# Mutating a nanobody against a thiamine-binding protein domain

The target is the thiamine-binding protein domain-containing protein from Candidatus Argoarchaeum ethanivorans.

Target sequence: MCVTLNVTAELQIVVLGTDDTSMSDFVAIAAATLEKLNINYQITPMGTAVEGSLDDILESVKAIHEAIVSTGAKRIVTHLTIDDRRDRPKGLDGKVASVKSKSH

Starting nanobody sequence: EVQLVESGGGTVQPGGSLRLSCEVSGTDIRIFFMGWDRQAPGKQRELVATIFMGGYILYADSVKGRFAISRDKDKNTVYLEMNNLKPEDTAVYYCDVFYSRRGDSTPSISWGQGTQVTVSS

This is the structural model for those sequences.
């Protein structure tokens, strides 16, 4: 059986068409959804850092969208940047070969 | 302060039904979701069902089609209808709430004391 690998990702969600303090509500809803799905996450000034299997991360984004839409929101723009690192070289080579490919 | 009062647990035979309820009380709170987790002896706590303030619902795969969560937002009360109960549903069921206080943007989660559900023949 193959080993399930974790990815890291940065999630940024913008809800459009609302005109009040409800952005803090949407951030809270996203955090609550991640908590309920037992996703390892950290809120940052640039968005939300998440860690888990690729499947779990994608399902969590879907769940967050569903939760936000259920509040009456009609338009969500989501940016998801995934670092799916499967190219680890054997032994010592990885650090040198990946110098220009480092990303967050 | 936030208080959660659970009720409705008990012992039933396989195939039976139970209805859990949980009332959340507290002043100046905004609720984001309410729901139920469960913990069987020797196992980790797991999600059962969650309902979000806009009506979105999450279920564990193991209970889909058998359990139904609902809420009465006038009373901040959540219900869990449990049908076709199986021995593997035996656990302590915890009500939970995810909320923030007025004037405080930091959300918090609170759990009830738990109610025992036992399914045995």
């Amino acid at each position: 059986m193959c080993v399930t690998l974790n990815v890291t990702a940065e999630l940024q969600i913008v809800v459009l068409g609302t005109d009040d303090t409800s952005m803090s509500d949407f951030v809270a809803i996203a955090a609550a959804t991640l908590e309920k799905l037992n996703i390892n996450y950290q809120i940052t000034p640039m968005g939300t850092a998440v860690e888990g299997s690729l499947d779990d991360i994608l399902e969590s984004v879907k769940a967050i969208h569903e939760a936000i839409v259920s509040t009456g929101a009609k338009r969500i723009v989501t940016h998801l940047t995934i670092d799916d690192r499967r190219d680890r070289p054997k032994g010592l080579d990885g650090k040198v070969a990946s110098v220009k490919s480092k990303s967050h | 302060e936030v208080q959660l009062v659970e009720s409705g647990g008990g012992t039933v035979q396989p195939g039976g039904s139970l209805r859990l309820s949980c009332e959340v009380s507290g002043t100046d709170i905004r609720i984001f979701f309410m729901g139920w987790d469960r913990q069987a002896p020797g196992k980790q706590r797991e999600l059962v069902a969650t309902i979000f303030m806009g009506g979105y619902i999450l279920y564990a795969d193991s209970v889909k089609g058998r359990f139904a969560i609902s809420r009465d937002k006038d009373k901040n009360t959540v219900y869990l209808e449990m049908n076709n109960l199986k021995p593997e549903d035996t656990a302590v069921y915890y009500c939970d709430v995810f909320y923030s206080r007025r004037g405080d943007s930091t959300p918090s989660i609170s759990w009830g004391q738990g109610t025992q559900v036992t399914v045995s023949s």

Every structure here is computed, and every effect on binding is predicted from those structures rather than measured.

## Y56D

The starting nanobody is our first reference, the design to beat. Y56D replaces its CDR2 residue Tyr56, which rests against target Ala63, Glu66 and Ala67. The prediction is a large regression.

No reliable binding pose emerges. Aspartate probably fails to cover the two alanines, and it brings a negative charge toward Glu66.

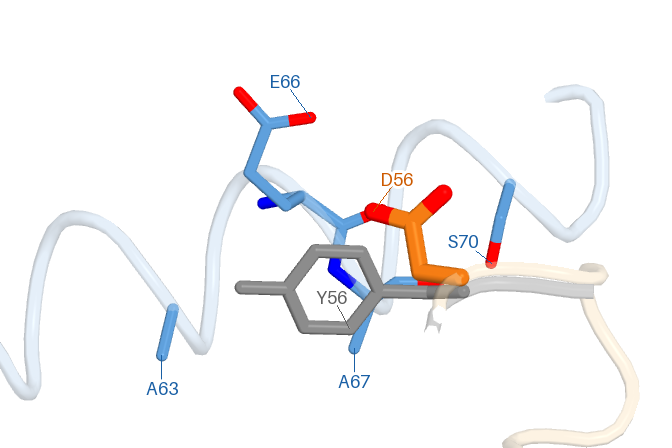
Y56D overlaid on the reference pose, with the old side chain gray, the new one orange, and target Ala63, Glu66, Ala67 and Ser70 blue. Throughout, dashed lines are the polar contacts of just the one model drawn; the description keeps to bonds found in a majority of the models.

## T50D

Binder Thr50, in CDR2, touches target Lys36 and hydrogen-bonds to it. When T50D is evaluated for binding, the computed call is strongly unfavorable.

The candidate cannot be placed with confidence. Binder Asp37 and Asp96 already form salt bridges with that lysine, so another carboxylate may crowd the site with negative charge.

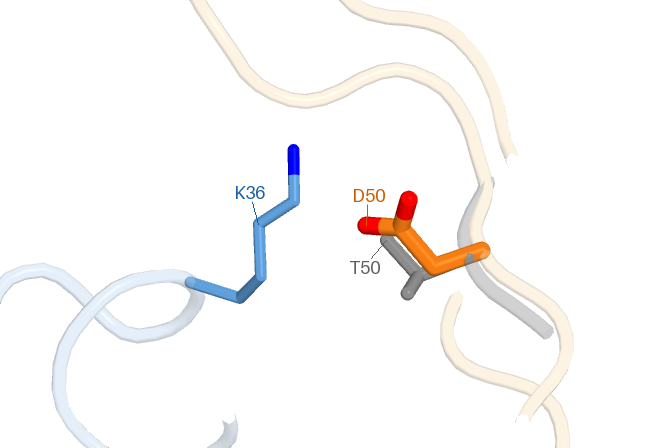
T50D beside target Lys36.

## F52L

F52L removes a CDR2 ring that lies against target Thr33 and Ala67. The binder with this mutation is a far weaker predicted hit than the reference.

Its position on the target is uncertain. Leucine is also hydrophobic, which suggests that the ring's size or flatness matters.

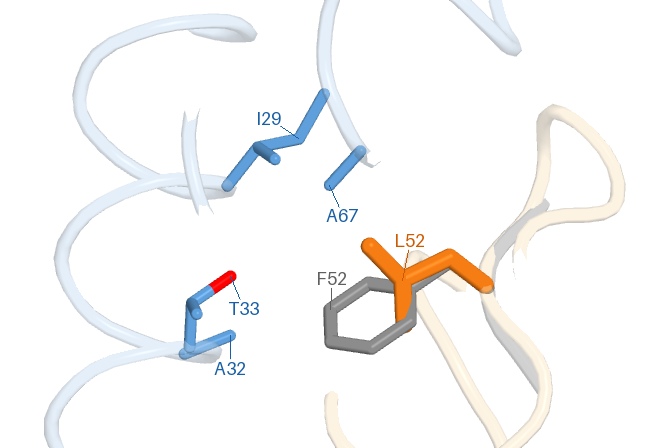
F52L overlaid on the reference pose, with target Ile29, Ala32, Thr33 and Ala67.

## R30D

Let's talk about R30D, which reverses the charge of a CDR1 arginine salt-bridged to target Asp25. It hurts predicted binding.

Asp30 finds no lasting partner. Binder Phe32 and Leu58 pick up target Ile29 and Glu59 respectively, but binder Thr50 loses its hydrogen bond to target Lys36. The added packing apparently cannot repay the lost polar interactions.

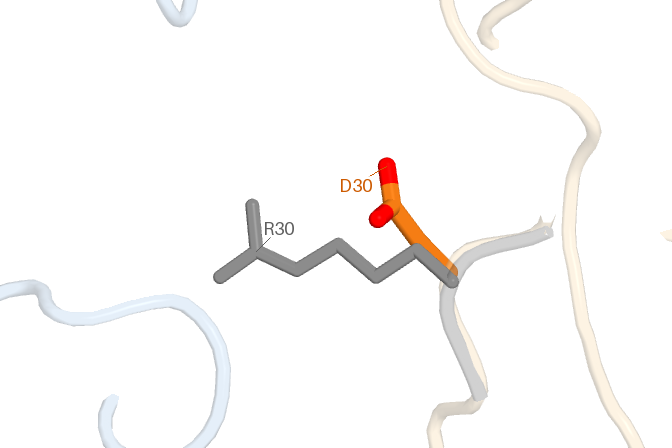
R30D with the reference overlaid on the candidate's pose, and no target residue near enough to draw.

## Y56S

Y56S puts a small, neutral side chain where the binder's tyrosine meets target Ala63, Glu66 and Ala67. Should it be adopted, the target is expected to be held far more weakly.

No trustworthy pose appears. Since serine fares like aspartate without carrying a charge, the missing ring is the likely common cause.

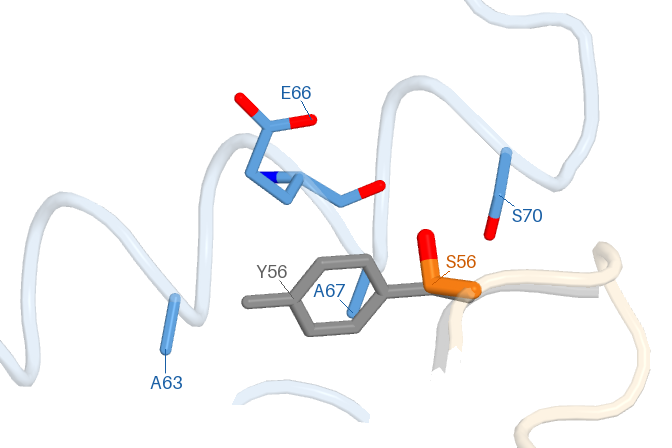
Y56S overlaid on the reference pose, with target Ala63, Glu66, Ala67 and Ser70.

## F32Y

Binder Phe32, in CDR1, leans on target Ala28. Upon F32Y, the complex is predicted to form more readily, and this candidate becomes the reference.

Tyr32 keeps that contact while also touching target Asp25 and hydrogen-bonding to it. In this design, the hydroxyl may help seat the ring against the helix.

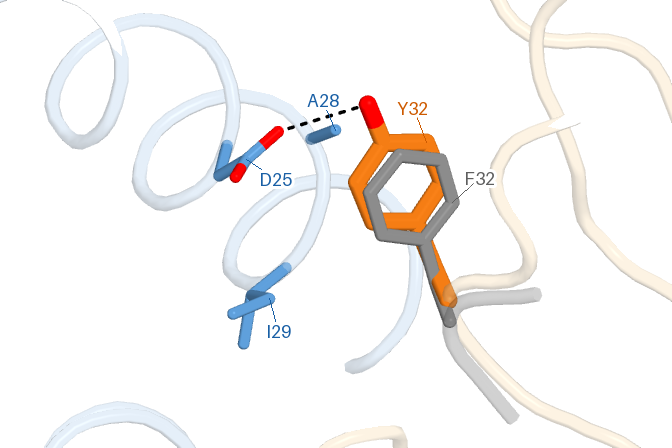
F32Y with target Asp25, Ala28 and Ile29.

## F33Y/Y56T

F33Y/Y56T changes two binder rings: Phe33, against target Ala32 and Lys36, and Tyr56, against target Ala63, Glu66 and Ala67. The computed result is a steep regression from the reference.

There is no dependable pose to inspect. Earlier candidates make the loss of Tyr56 the suspect, although this pair cannot separate the two effects.

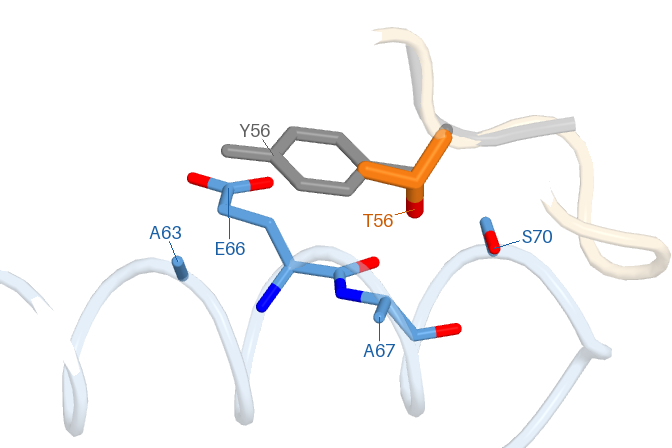
Y56T overlaid on the reference pose, with target Ala63, Glu66, Ala67 and Ser70.

## I109R

Binder Ile109, in CDR3, makes no consistent contact with the target. The call on I109R is favorable for predicted binding, so it joins F32Y in the reference.

Arg109 lies along target Glu35, forming a salt bridge to its side chain and a hydrogen bond to its backbone. These gains seem to outweigh having the positive charge of target Lys36 nearby.

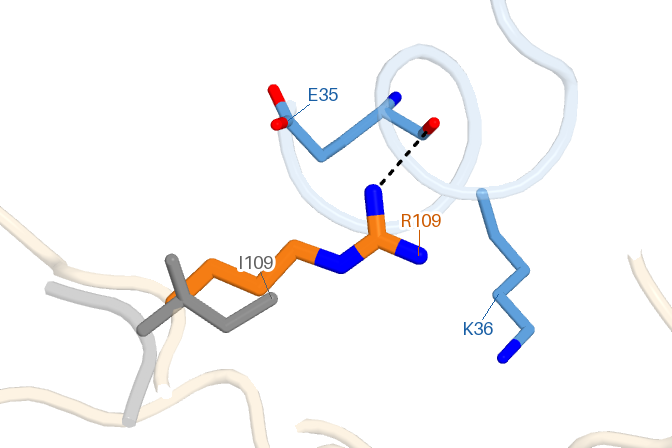
I109R with target Glu35 and Lys36.

## F33Y/M53I

F33Y/M53I alters binder Phe33, which contacts target Ala32 and Lys36, and binder Met53, which contacts target Thr71. This candidate is a stronger predicted hit, and both mutations enter the reference.

Tyr33 keeps the same partners. Ile53 sits against target Ile29 instead of Thr71, and binder Tyr32 now reaches Ile29 too. Snugger hydrophobic packing there is a plausible reason, but neither mutation can claim the gain alone.

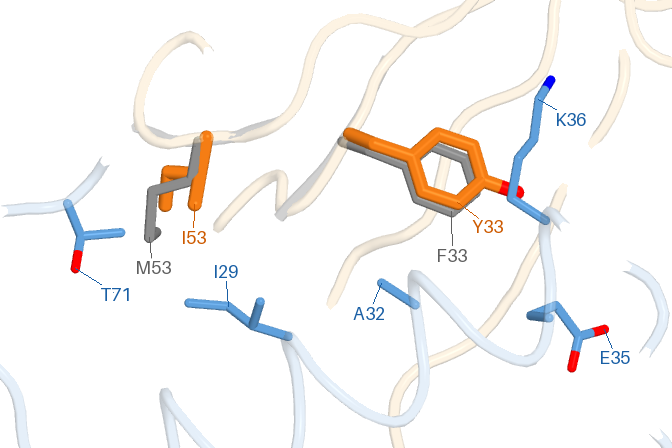
F33Y/M53I with target Ile29, Ala32, Glu35, Lys36 and Thr71.

## R30I/G55M

Consider R30I/G55M: binder Arg30 touches target Asp25 and forms a salt bridge with it, while binder Gly55 only grazes target Ser70. The pair hurts modelled binding.

Ile30 has no stable contact, and Met55, for all its length, still just brushes Ser70. As with R30D, losing the salt bridge is a likely cost, though the methionine may contribute.

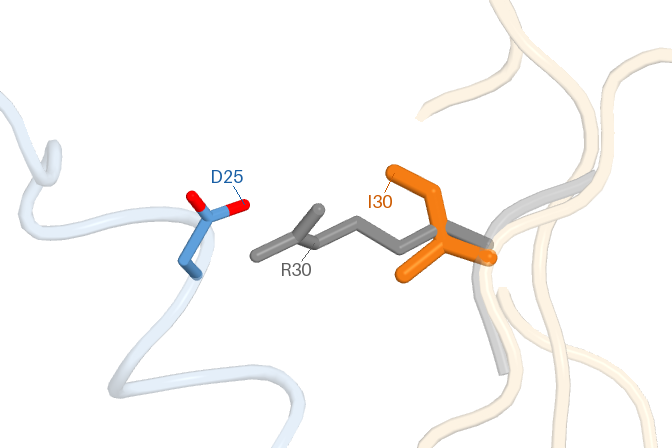
R30I with target Asp25.

## Y56R

Y56R places a long, positive side chain where binder Tyr56 covers target Ala63, Glu66 and Ala67. With it in place, the expected hold on the target is far weaker.

Arg56 forms a salt bridge with Glu66 and stays against Glu66 and Ala67, but loses Ala63. Complementary charge appears to be a poor substitute for a broad ring on this helix.

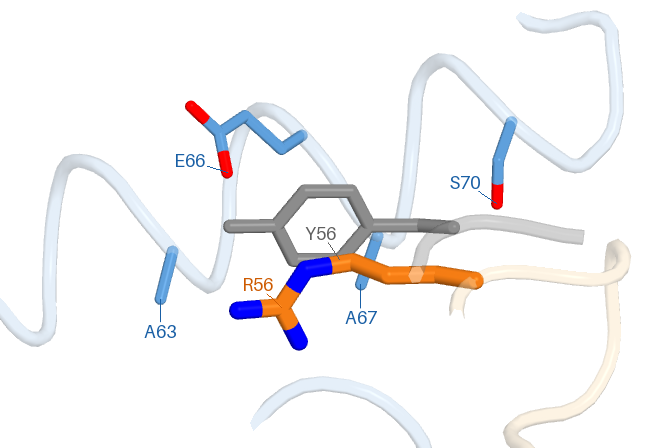
Y56R with target Ala63, Glu66, Ala67 and Ser70.

## F52K

In the current reference, binder Phe52 nestles against target Ala32, Thr33 and Ala67. Upon F52K, the complex is predicted to form much less readily.

No convincing pose is found. Lysine gives up the ring, as leucine does, and would probably bury a charge among residues that cannot balance it.

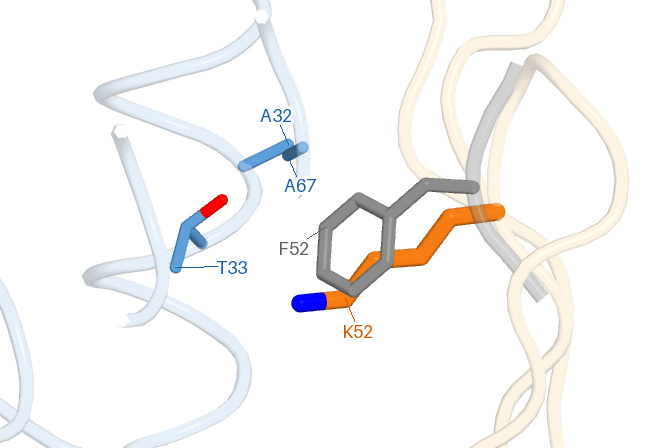
F52K with target Ala32, Thr33 and Ala67.

## Y32F

Y32F takes the hydroxyl back off binder Tyr32, which hydrogen-bonds to target Asp25 and touches Ala28 and Ile29. The prediction is essentially no change, and the reference keeps tyrosine.

Phe32 contacts all three residues without the hydrogen bond. Although F32Y helps the starting design, the hydroxyl looks dispensable here, perhaps because the intervening mutations let either ring sit well.

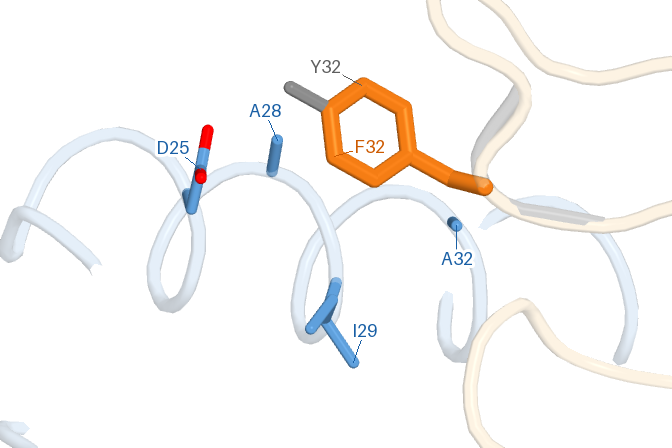
Y32F with target Asp25, Ala28, Ile29 and Ala32.

## F52Y

F52Y adds a hydroxyl to the binder ring that meets target Ala32, Thr33 and Ala67. The call on predicted binding is neutral, so Phe52 stays.

Tyr52 retains Ala67, hydrogen-bonds to Thr33 and reaches target Ile29, while binder Tyr32 and Ile53 both lose touch with Ile29. The gains and losses may simply cancel.

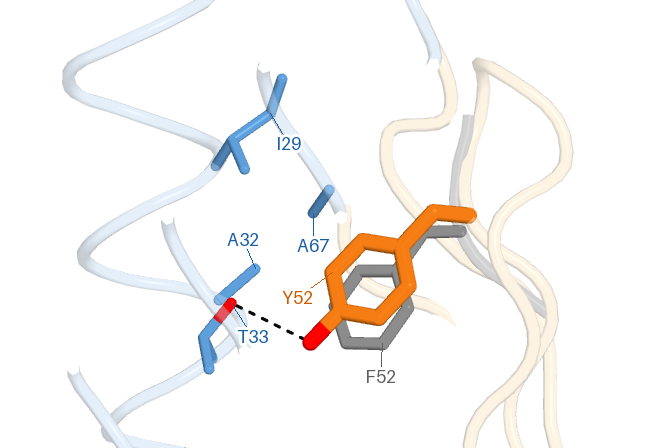
F52Y with target Ile29, Ala32, Thr33 and Ala67.

## G35S/I53M

G35S/I53M enlarges binder Gly35, which skims target Lys36, and reverts binder Ile53, which presses on target Ile29. The resulting binder is a weaker predicted hit than the reference.

Ser35 touches Lys36 and hydrogen-bonds to it, but binder Thr50 loses its own bond there, and binder Arg109 loses its bond to the target Glu35 backbone. Met53 scarcely reaches Ile29, and binder Tyr32 loses that contact. The new bond seems not to cover these losses, and either mutation could be responsible.

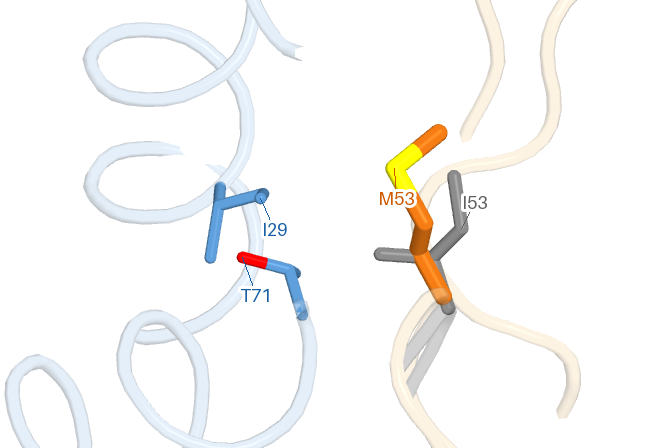
I53M with target Ile29 and Thr71.

## Y33R/Y56R

Let's look at Y33R/Y56R, replacing binder Tyr33, on target Ala32 and Lys36, and binder Tyr56, on target Ala63, Glu66 and Ala67. It badly hurts predicted binding.

The candidate has no reliable placement. Y56R is very costly alone, so the role of Arg33 is unclear, though repulsion from target Lys36 is possible.

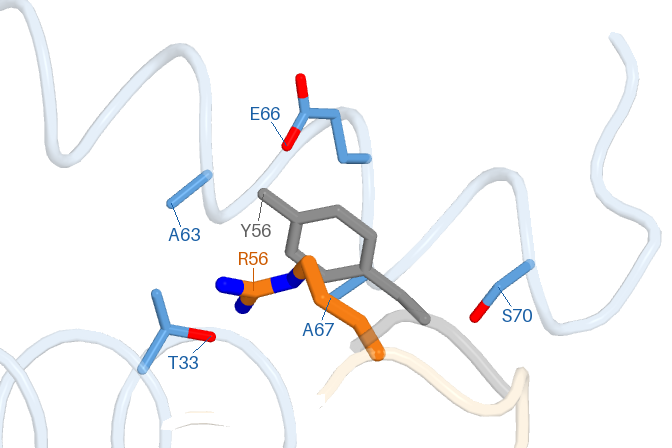
Y56R with target Thr33, Ala63, Glu66, Ala67 and Ser70.

## The design with F32Y/F33Y/M53I/I109R

The best design overall carries F32Y/F33Y/M53I/I109R. Its predicted binding is far better than the starting nanobody's, and its interface is modelled with confidence.

Final sequence: EVQLVESGGGTVQPGGSLRLSCEVSGTDIRIYYMGWDRQAPGKQRELVATIFIGGYILYADSVKGRFAISRDKDKNTVYLEMNNLKPEDTAVYYCDVFYSRRGDSTPSRSWGQGTQVTVSS

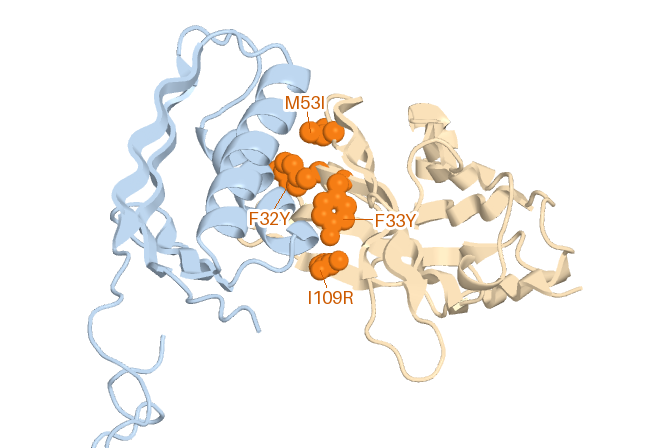
The whole final complex, with the target pale blue, the binder pale orange and the side chains of F32Y/F33Y/M53I/I109R as orange spheres.

## What this target wants from a binder

Above all, the predictions favor aromatic rings over the target's alanine-rich helices. Binder position 56 wants tyrosine against target Ala63, Glu66 and Ala67, while position 52 accepts phenylalanine or tyrosine near target Thr33 and Ala67. Either ring also serves at binder position 32 in the final background. Binder Tyr33 and Ile53 are favored as a pair, covering target Ala32, Lys36 and Ile29.

Around that core, the predictions favor arginines at binder positions 30 and 109, facing target Asp25 and Glu35. Target Lys36 appears well served by salt bridges from binder Asp37 and Asp96 and a hydrogen bond from binder Thr50.

The mutations to avoid are those that remove the ring at binder position 52 or 56, give up Arg30, or put another acid at position 50. A new hydrogen bond or salt bridge is no guarantee of better predicted binding when existing packing is lost along the way.